# Shaping a minibinder for a peroxiredoxin

Our target is a thioredoxin-dependent peroxiredoxin from Flavobacteriales.

Here is its sequence: MLTVGDKLPQFELLNQDGDKVQSKSFLGKKLVIFFYPKASTPGCTTEACNLNDNLAELTKEGYQLIGISADPVPAQRKFHEKNAFQFPLLSDESKETLEKFGVWIMKNFMGREYMGVMRTTFIFDEKGICTRVIDKVKNKTAARQILKES

And here is our starting minibinder: DLEEILRNYRSMSLYELREAIYRYLMRFLEEIERRLREEGFNESKIRAFIEDIRADIKYFFKYLKKNVNDPKEAMEQFIEFAGELLEELEDFR

Predicted complex (target, then binder):
């Protein structure tokens, strides 16, 4: 898994509107990337809504915010529109970016293995160097987790 | 039960599978509630948590009905949802 001191991986993904977003466009400001398992599910909605509700404070502290999952663009758009998110949701259907961050992992439920996203938040400085990894995300207080240590 | 669903889902209609998943998740929720009471957690916190999860299960069932038309995908989504439900329980504790 990507760790503190690592460089922001290069990626080009489509956002919820089908527009290309390149990782290099985020250099120059601090960046929060939250990886979530699946659009429009209860846990992911709780996390993303908490972040959206606190976006003004995150922005005041100098952060840009993006979300990434393996969902296709139409699912990201539906999730984005229904909740009126003010940050982009990026589609990584190939899992290439998820794998670069080390968050595409094997999970287990009662002896059944499945591949999924480890809910993880990465924070990068203005030069694209990872300064924090939050691997125990609290969905209801995700923004506080980010702000408390900054 | 989970093993019965896993063994038989290929022989079920999509409607039957979604109903079986819903029934399993609701029974699983009842067991979670019982265990939390036995462990001595605060009753009002238990009720609030259980109500949140019940809403999540109802939302998931609507999601399956509207978005998932393949039995294999429905099973994959079910296992993922249930696994994440357990993670939320760990956060409650």
């Amino acid at each position: 898994m990507l760790t503190v001191g690592d460089k922001l991986p290069q990626f080009e993904l489509l956002n919820q509107d089908g527009d290309k977003v390149q990782s290099k466009s985020f250099l120059g400001k601090k960046l929060v990337i939250f990886f979530y398992p699946k659009a429009s599910t209860p846990g992911c909605t709780t996390e993303a809504c908490n972040l959206n509700d606190n976006l003004a404070e995150l922005t005041k502290e100098g952060y840009q915010l993006i979300g990434i999952s393996a969902d296709p663009v139409p699912a990201q758009r539906k999730f984005h529109e229904k909740n009126a998110f003010q940050f982009p949701l990026l589609s990584d259907e190939s899992k290439e970016t998820l794998e670069k961050f080390g968050v595409w992992i094997m999970k287990n439920f009662m002896g059944r293995e499945y591949m999924g996203v480890m809910r993880t938040t990465f924070i990068f400085d203005e030069k694209g160097i990872c300064t924090r990894v939050i691997d125990k995300v609290k969905n209801k207080t995700a923004a506080r987790q980010i702000l408390k240590e900054s | 039960d989970l093993e019965e669903i896993l063994r038989n889902y290929r022989s079920m209609s999509l409607y039957e599978l979604r109903e079986a998943i819903y029934r399993y998740l609701m029974r699983f929720l009842e067991e979670i509630e019982r265990r939390l009471r036995e462990e001595g957690f605060n009753e009002s916190k238990i009720r609030a948590f259980i109500e949140d999860i019940r809403a999540d299960i109802k939302y998931f069932f609507k999601y399956l009905k509207k978005n998932v038309n393949d039995p294999k995908e429905a099973m994959e989504q079910f296992i993922e949802f249930a696994g994440e439900l357990l993670e939320e329980l760990e956060d409650f504790r």

Every structure and every effect on binding here is a computed prediction, presumably a reasonable guess, but never a measurement.

## 1. E76I

Now, when it comes to E76I, in binder helix 4, predicted binding stays about where it was. Neither glutamate nor isoleucine holds a steady contact with the target. The binder shifts and finds polar contacts elsewhere, including a salt bridge from its Glu80 to target Lys107, but with no net benefit. We keep the starting design.

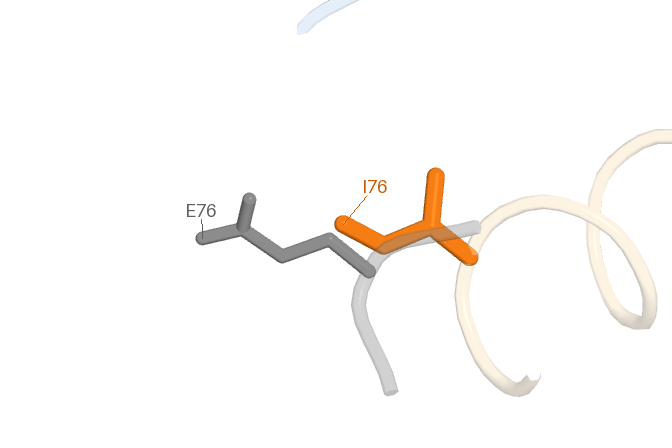
Here is E76I, with the old side chain gray and the new one orange; target residues, blue in these close-ups, are too distant to appear. The close-ups each come from a single predicted structure, whose polar contacts are dashed; some don't hold up in repeat predictions, and the text doesn't count them.

## 2. G83Y

With G83Y installed in helix 4, the design is predicted to be a far superior binder. Glycine only grazes target Phe109 and Tyr114, whereas tyrosine lies against target Lys107 and Asn108. The binder also resettles: its Glu3 pairs with target Arg112, and its Phe60 and Tyr63 meet target Pro42 and Ser40, respectively. The large ring probably fills space that glycine leaves empty. This becomes the best design so far.

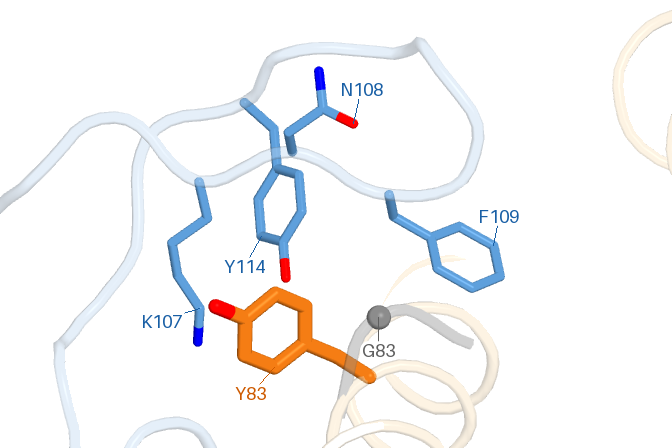
G83Y is shown with target Lys107, Asn108, Phe109 and Tyr114.

## 3. E80Q

Following E80Q, also in helix 4, the modelled complex shows severely impaired binding. Binder Glu80 forms a salt bridge with target Lys107 and a hydrogen bond to target Tyr114. Glutamine manages a hydrogen bond to the lysine, but it cannot pair charges and lets go of the tyrosine. The binder shifts, losing salt bridges to target Arg112 and Lys38 too. Since the two side chains are similar in size, charge seems to be what matters. We keep Glu80.

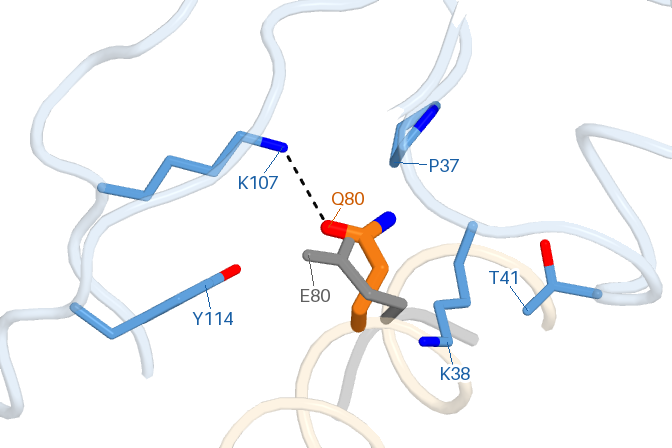
E80Q appears among target Pro37, Lys38, Thr41, Lys107 and Tyr114.

## 4. F60Y+F81Q

Next we modify helices 3 and 4 through F60Y+F81Q, and predicted affinity falls steeply. Both binder phenylalanines rest on target Pro42 beforehand; afterwards, the binder cannot be placed reliably, so we have no new contacts to read. Both substitutions add polarity around a nonpolar proline ring, which may be the trouble, though we cannot separate their effects. Neither goes forward.

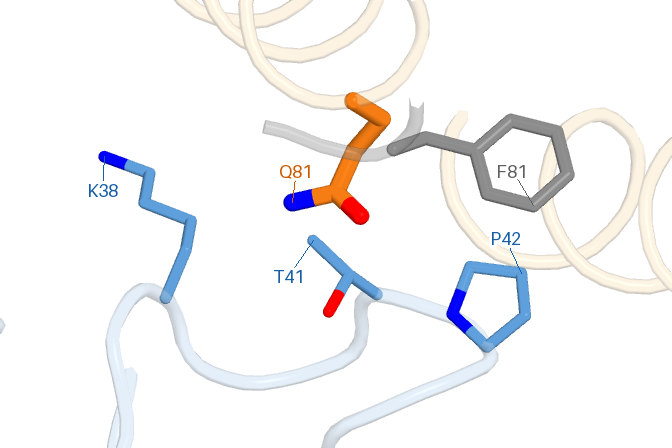
F81Q is overlaid on the earlier design's pose, beside target Lys38, Thr41 and Pro42.

## 5. Y83V

According to the structural model, Y83V greatly decreases binding. Binder Tyr83 reaches target Lys107 and Asn108, while the short, branched valine settles against target Phe109 instead. Binder Leu86 loses its own contact with that phenylalanine, and binder Asp91 loses a salt bridge to target Lys138. Being hydrophobic is apparently not enough here, and the tyrosine stays.

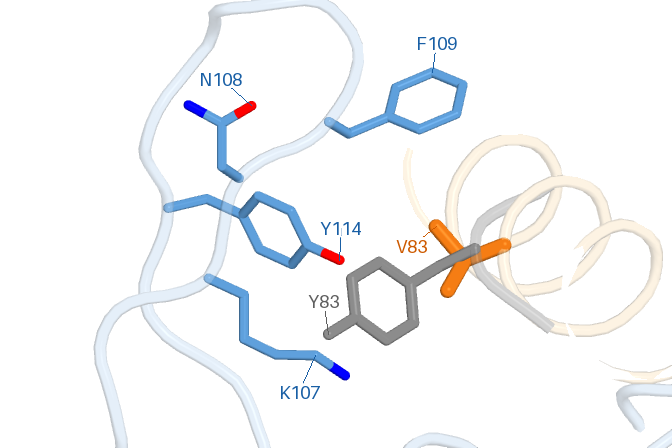
Y83V is drawn with target Lys107, Asn108, Phe109 and Tyr114.

## 6. Y24F

Once Y24F is made in helix 2, the predicted interaction is strengthened. All we remove is a hydroxyl group. Binder Tyr24 hardly reaches target Met110, but phenylalanine nestles against it, plausibly because a wholly nonpolar ring better suits methionine's greasy side chain. We carry Y24F forward alongside G83Y.

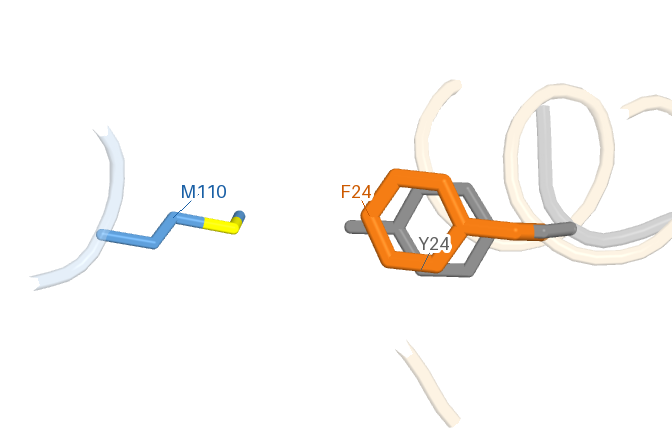
Y24F appears next to target Met110.

## 7. D52K+D56N

Now, when it comes to D52K+D56N, in helix 3, predicted binding gets much worse. Binder Asp52 pairs with target Lys140, and binder Asp56 leans on target Pro42; neither replacement finds a lasting partner. Binder Glu84 also loses its hydrogen bond to the backbone of target Cys44. Reversing a charge that faces a lysine is a likely cost, but either substitution could contribute. Both aspartates stay.

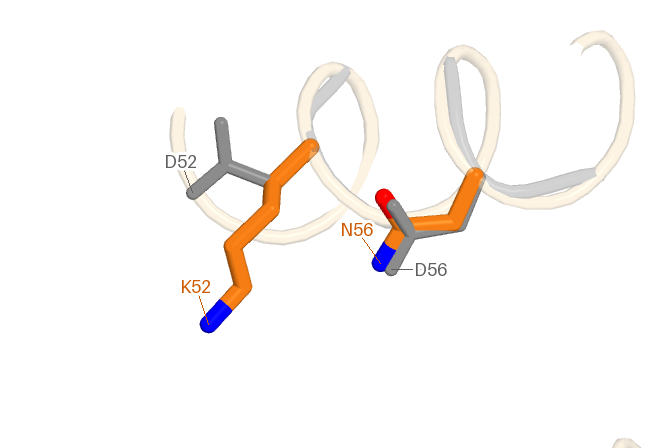
D52K+D56N is shown with the old binder overlaid on the new pose and no target residue near enough to draw.

## 8. F81Y

With F81Y installed in helix 4, we expect a markedly inferior binder. Either ring sits on target Pro42, so look a helical turn along: binder Glu84 loses its hydrogen bond to target Thr41 and its packing against target Gly43. The added hydroxyl may disturb the close fit in this region. We retain Phe81.

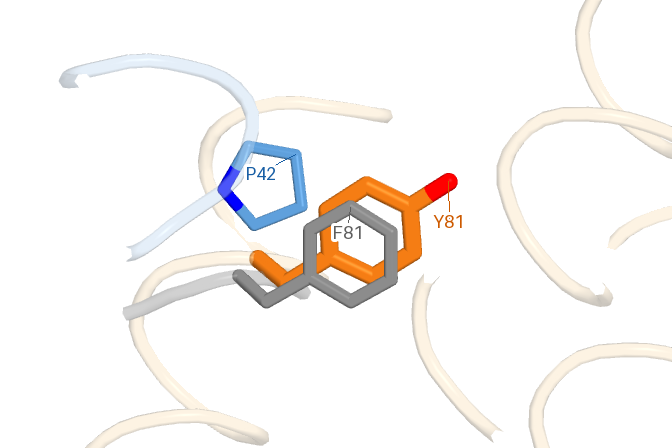
F81Y is seen beside target Pro42.

## 9. E84I

Following E84I, in helix 4, the computed complex shows badly impaired binding. Consider what binder Glu84 does on the target: it hydrogen-bonds to Thr41 and to the backbone of Gly43 and Cys44, and forms a salt bridge with Arg119. Backbone amides at the start of a helix make a natural home for a carboxylate. Isoleucine offers none of that chemistry, which probably explains why no dependable placement emerges. Glu84 stays.

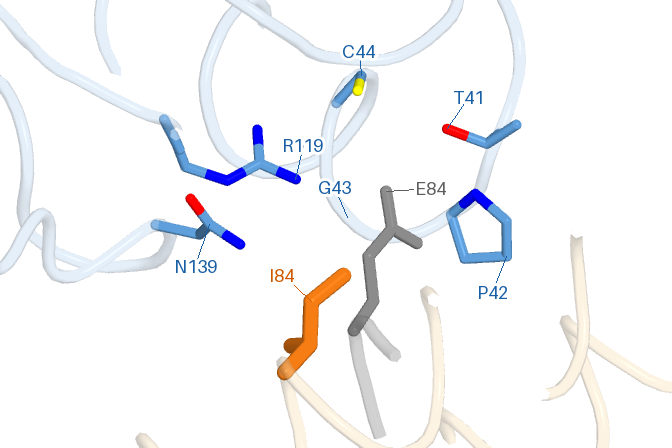
E84I is shown with nearby target residues, including Thr41, Gly43, Cys44 and Arg119.

## 10. Y83L

We now modify the binder through Y83L, and its predicted affinity falls. Leucine trades the tyrosine's contact with target Lys107 for target Phe109 and Tyr114. As with valine, binder Leu86 comes away from Phe109, and here binder Glu87 also loses its salt bridge to target Arg119. Both aliphatic replacements suggest that this position needs the reach of the tyrosine ring, which we keep.

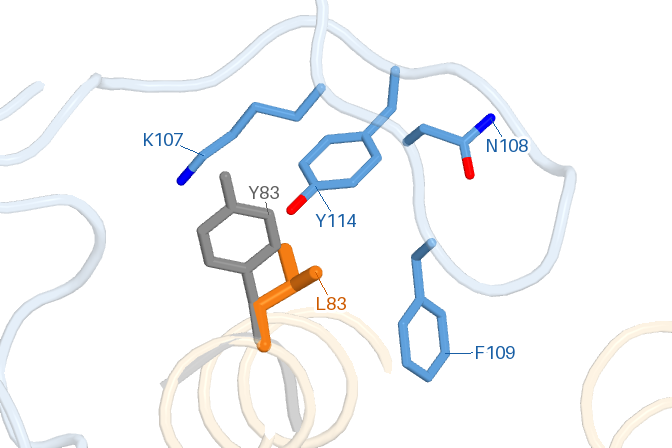
Y83L appears with target Lys107, Asn108, Phe109 and Tyr114.

## 11. E80L

According to the structural model, E80L sharply decreases binding. In the best design so far, binder Glu80 tucks against target Pro37, Lys38 and Tyr114, with its carboxylate engaging Lys107 and Tyr114. With leucine, the arrangement of the complex becomes uncertain. Leucine could supply packing, but presumably nothing to replace the salt bridge and hydrogen bond. We set it aside.

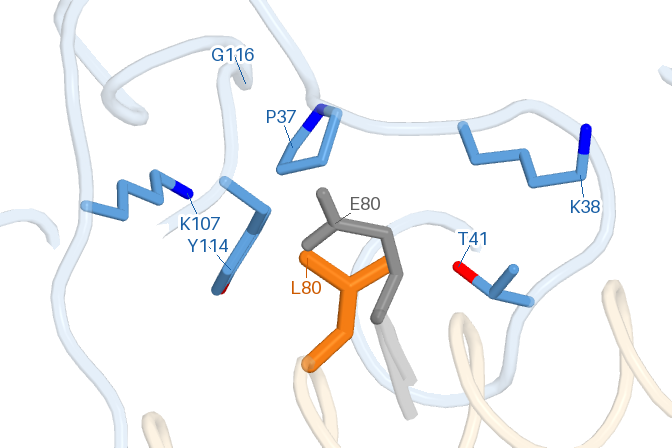
E80L is drawn among target residues including Pro37, Lys38, Lys107 and Tyr114.

## 12. N67D+I79L

Once N67D+I79L is made, in helices 3 and 4, the predicted interaction is seriously undermined. Locally, you might think otherwise. Binder Asp67 turns a glancing contact with target Lys78 into a salt bridge, and binder Leu79 adds target Phe109 and Arg112 to isoleucine's contact with Tyr114. But binder Glu76 and Glu80 lose target Lys38, and binder Gln77 loses its hydrogen bond to the backbone of target Ala39. Those losses may outweigh the gains. We keep neither substitution.

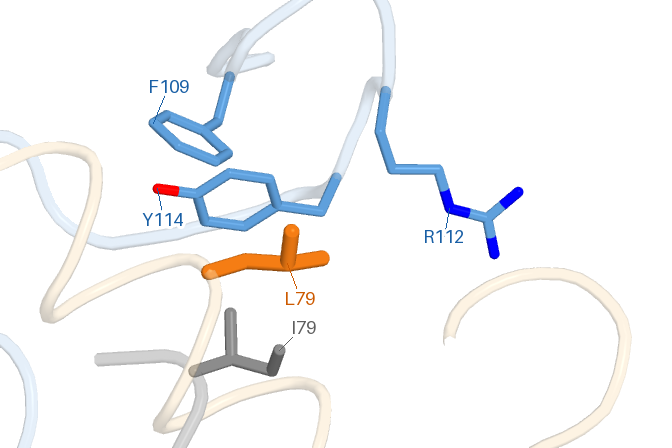
I79L is shown with target Phe109, Arg112 and Tyr114.

## 13. Y63F+I79L

Now, when it comes to Y63F+I79L, predicted binding gets worse. In binder helix 3, Tyr63 touches target Ser40, and phenylalanine extends that to Lys38 and Thr41. Binder Leu79 again spreads onto target Phe109 and Arg112, and the same helix 4 contacts with target Lys38 and Ala39 disappear. That repetition casts suspicion on I79L, although we have not seen it alone. The best design so far is unchanged.

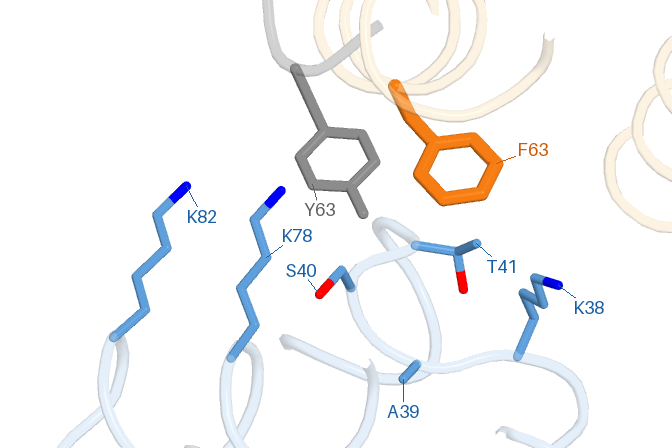
Y63F appears near target residues including Lys38, Ser40 and Thr41.

## 14. E80Q

With E80Q installed, this time in a binder carrying Phe24, the prediction is a far inferior binder. Glutamate ties the binder to target Lys107 and Tyr114, while the glutamine variant now yields no trustworthy placement at all. Together with the leucine result, this strengthens the inference that position 80 needs its negative charge. Glu80 remains.

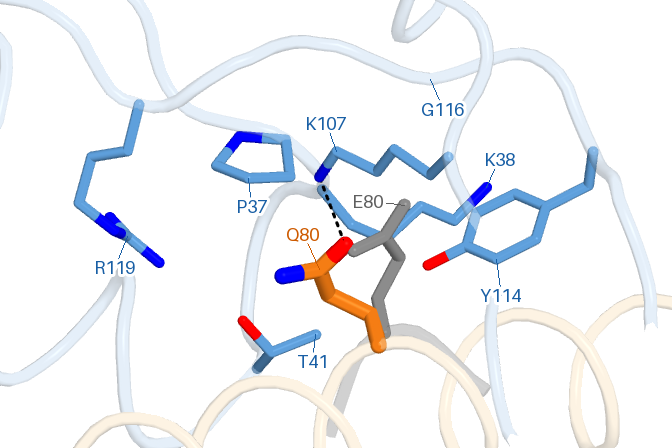
E80Q is drawn with target residues including Lys38, Lys107, Tyr114 and Arg119.

## 15. N67K+I79V

Following N67K+I79V, the modelled complex shows greatly impaired binding. Where binder Asn67 skims target Lys78, the new lysine sits near target Lys82, positive against positive. Binder Val79 keeps target Tyr114 and adds Phe109. The whole binder moves, and despite some new contacts, its Phe60 leaves target Pro42 and its Glu76 leaves target Lys38. Repulsion, altered packing or both could be responsible, and we drop the pair.

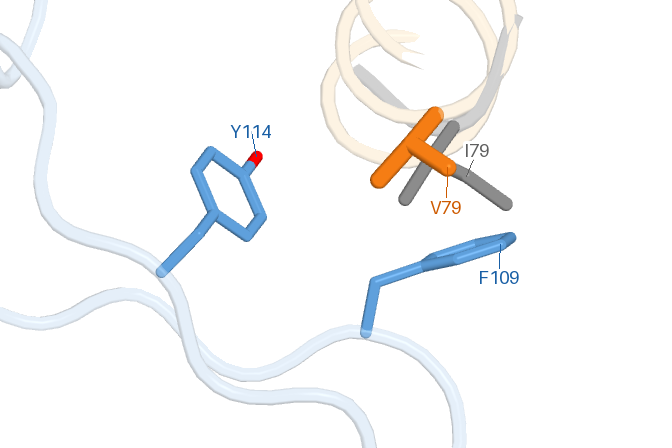
I79V is shown beside target Phe109 and Tyr114, with the old binder overlaid on the new pose.

## 16. L2F+L6V

We modify helix 1 through L2F+L6V, and predicted affinity rises. Binder Leu2 lies against target Phe109 and Met110; phenylalanine keeps both and also reaches Arg112. At binder position 6, valine preserves leucine's contact with that arginine. An aromatic face suits arginine's flat end, and the smaller valine may make room for it, but the credit belongs to the pair. Both join the best design so far.

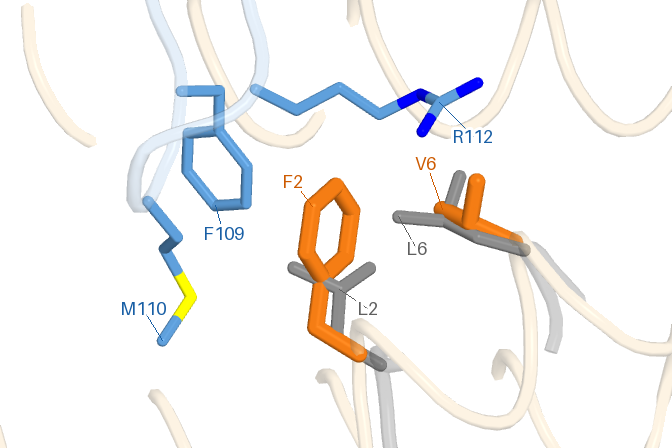
L2F+L6V appears with target Phe109, Met110 and Arg112.

## 17. F81E

According to the structural model, F81E strongly decreases binding. Glutamate still touches target Pro42, but a charged group is probably a poor substitute for a nonpolar ring there. Farther off, binder Glu73 and Glu76 lose their salt bridges to target Lys38, and binder Phe24 parts from target Met110. We keep Phe81.

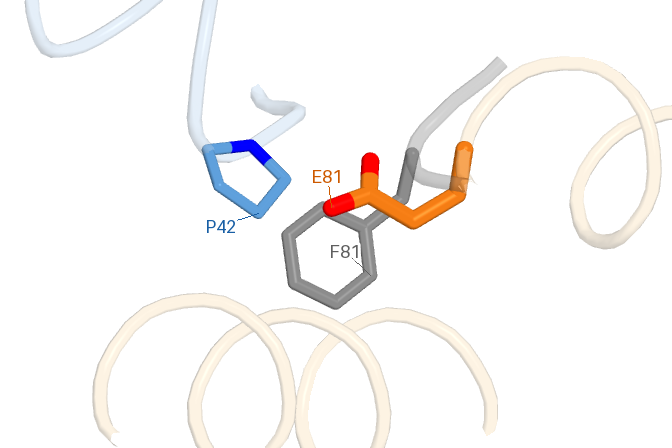
F81E is shown next to target Pro42.

## 18. F60A+A82G

Once F60A+A82G is made, in helices 3 and 4, the predicted interaction is strengthened. Binder Ala60 still meets target Pro42, while binder Gly82 only brushes target Phe109, where alanine rested. That phenylalanine loses binder Phe28 but gains binder Ile79, and binder Glu80 picks up a hydrogen bond to target Tyr114. Less bulk may let the helices settle better, though the contacts do not fully explain the gain. We keep both substitutions.

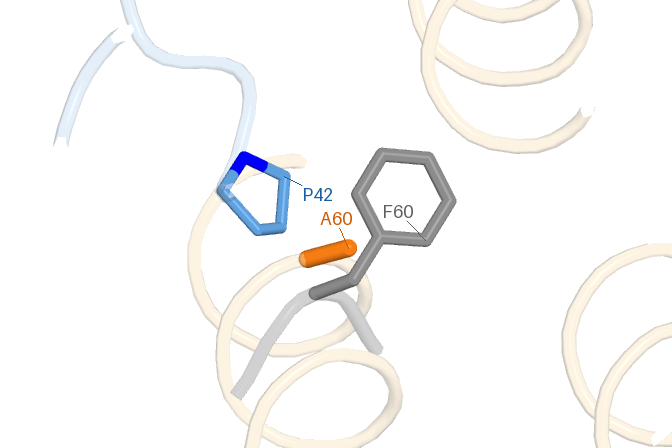
F60A is seen beside target Pro42.

## The resulting design

Our best design overall carries L2F+L6V+Y24F+F60A+A82G+G83Y. It is predicted to bind far better than the start, with a confidently modelled interface.

Here is its sequence: DFEEIVRNYRSMSLYELREAIYRFLMRFLEEIERRLREEGFNESKIRAFIEDIRADIKYAFKYLKKNVNDPKEAMEQFIEFGYELLEELEDFR

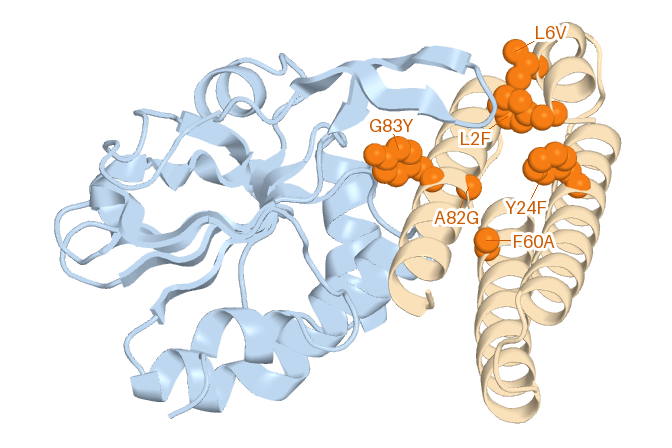
The whole final complex shows the target in pale blue and the binder in pale orange, with side chains that differ from the start as orange spheres.

## What this target wants

So what do the predictions favor? Above all, they favor a particular face on binder helix 4. Glu80 engages target Lys107 and Tyr114, and Glu84 engages target Thr41, Gly43, Cys44 and Arg119. Between these carboxylates, Phe81 offers target Pro42 a nonpolar ring, and Tyr83 reaches target Lys107 and Asn108.

Around that core, they favor nonpolar packing on the target's Phe109, Met110 and Arg112 patch, supplied by binder Phe2, Val6 and Phe24. Small residues at binder positions 60 and 82 do well as a pair. Binder Asp52, Asp56 and Ile79 look worth keeping, although that evidence comes only from combined substitutions.

Finally, the predictions argue against neutralizing binder Glu80 or Glu84, adding polarity at position 81, or trading Tyr83 for a smaller aliphatic residue. They also suggest caution about placing lysines opposite the target's lysines, and about gaining local packing at the expense of helix 4's contacts with target Lys38 and Ala39.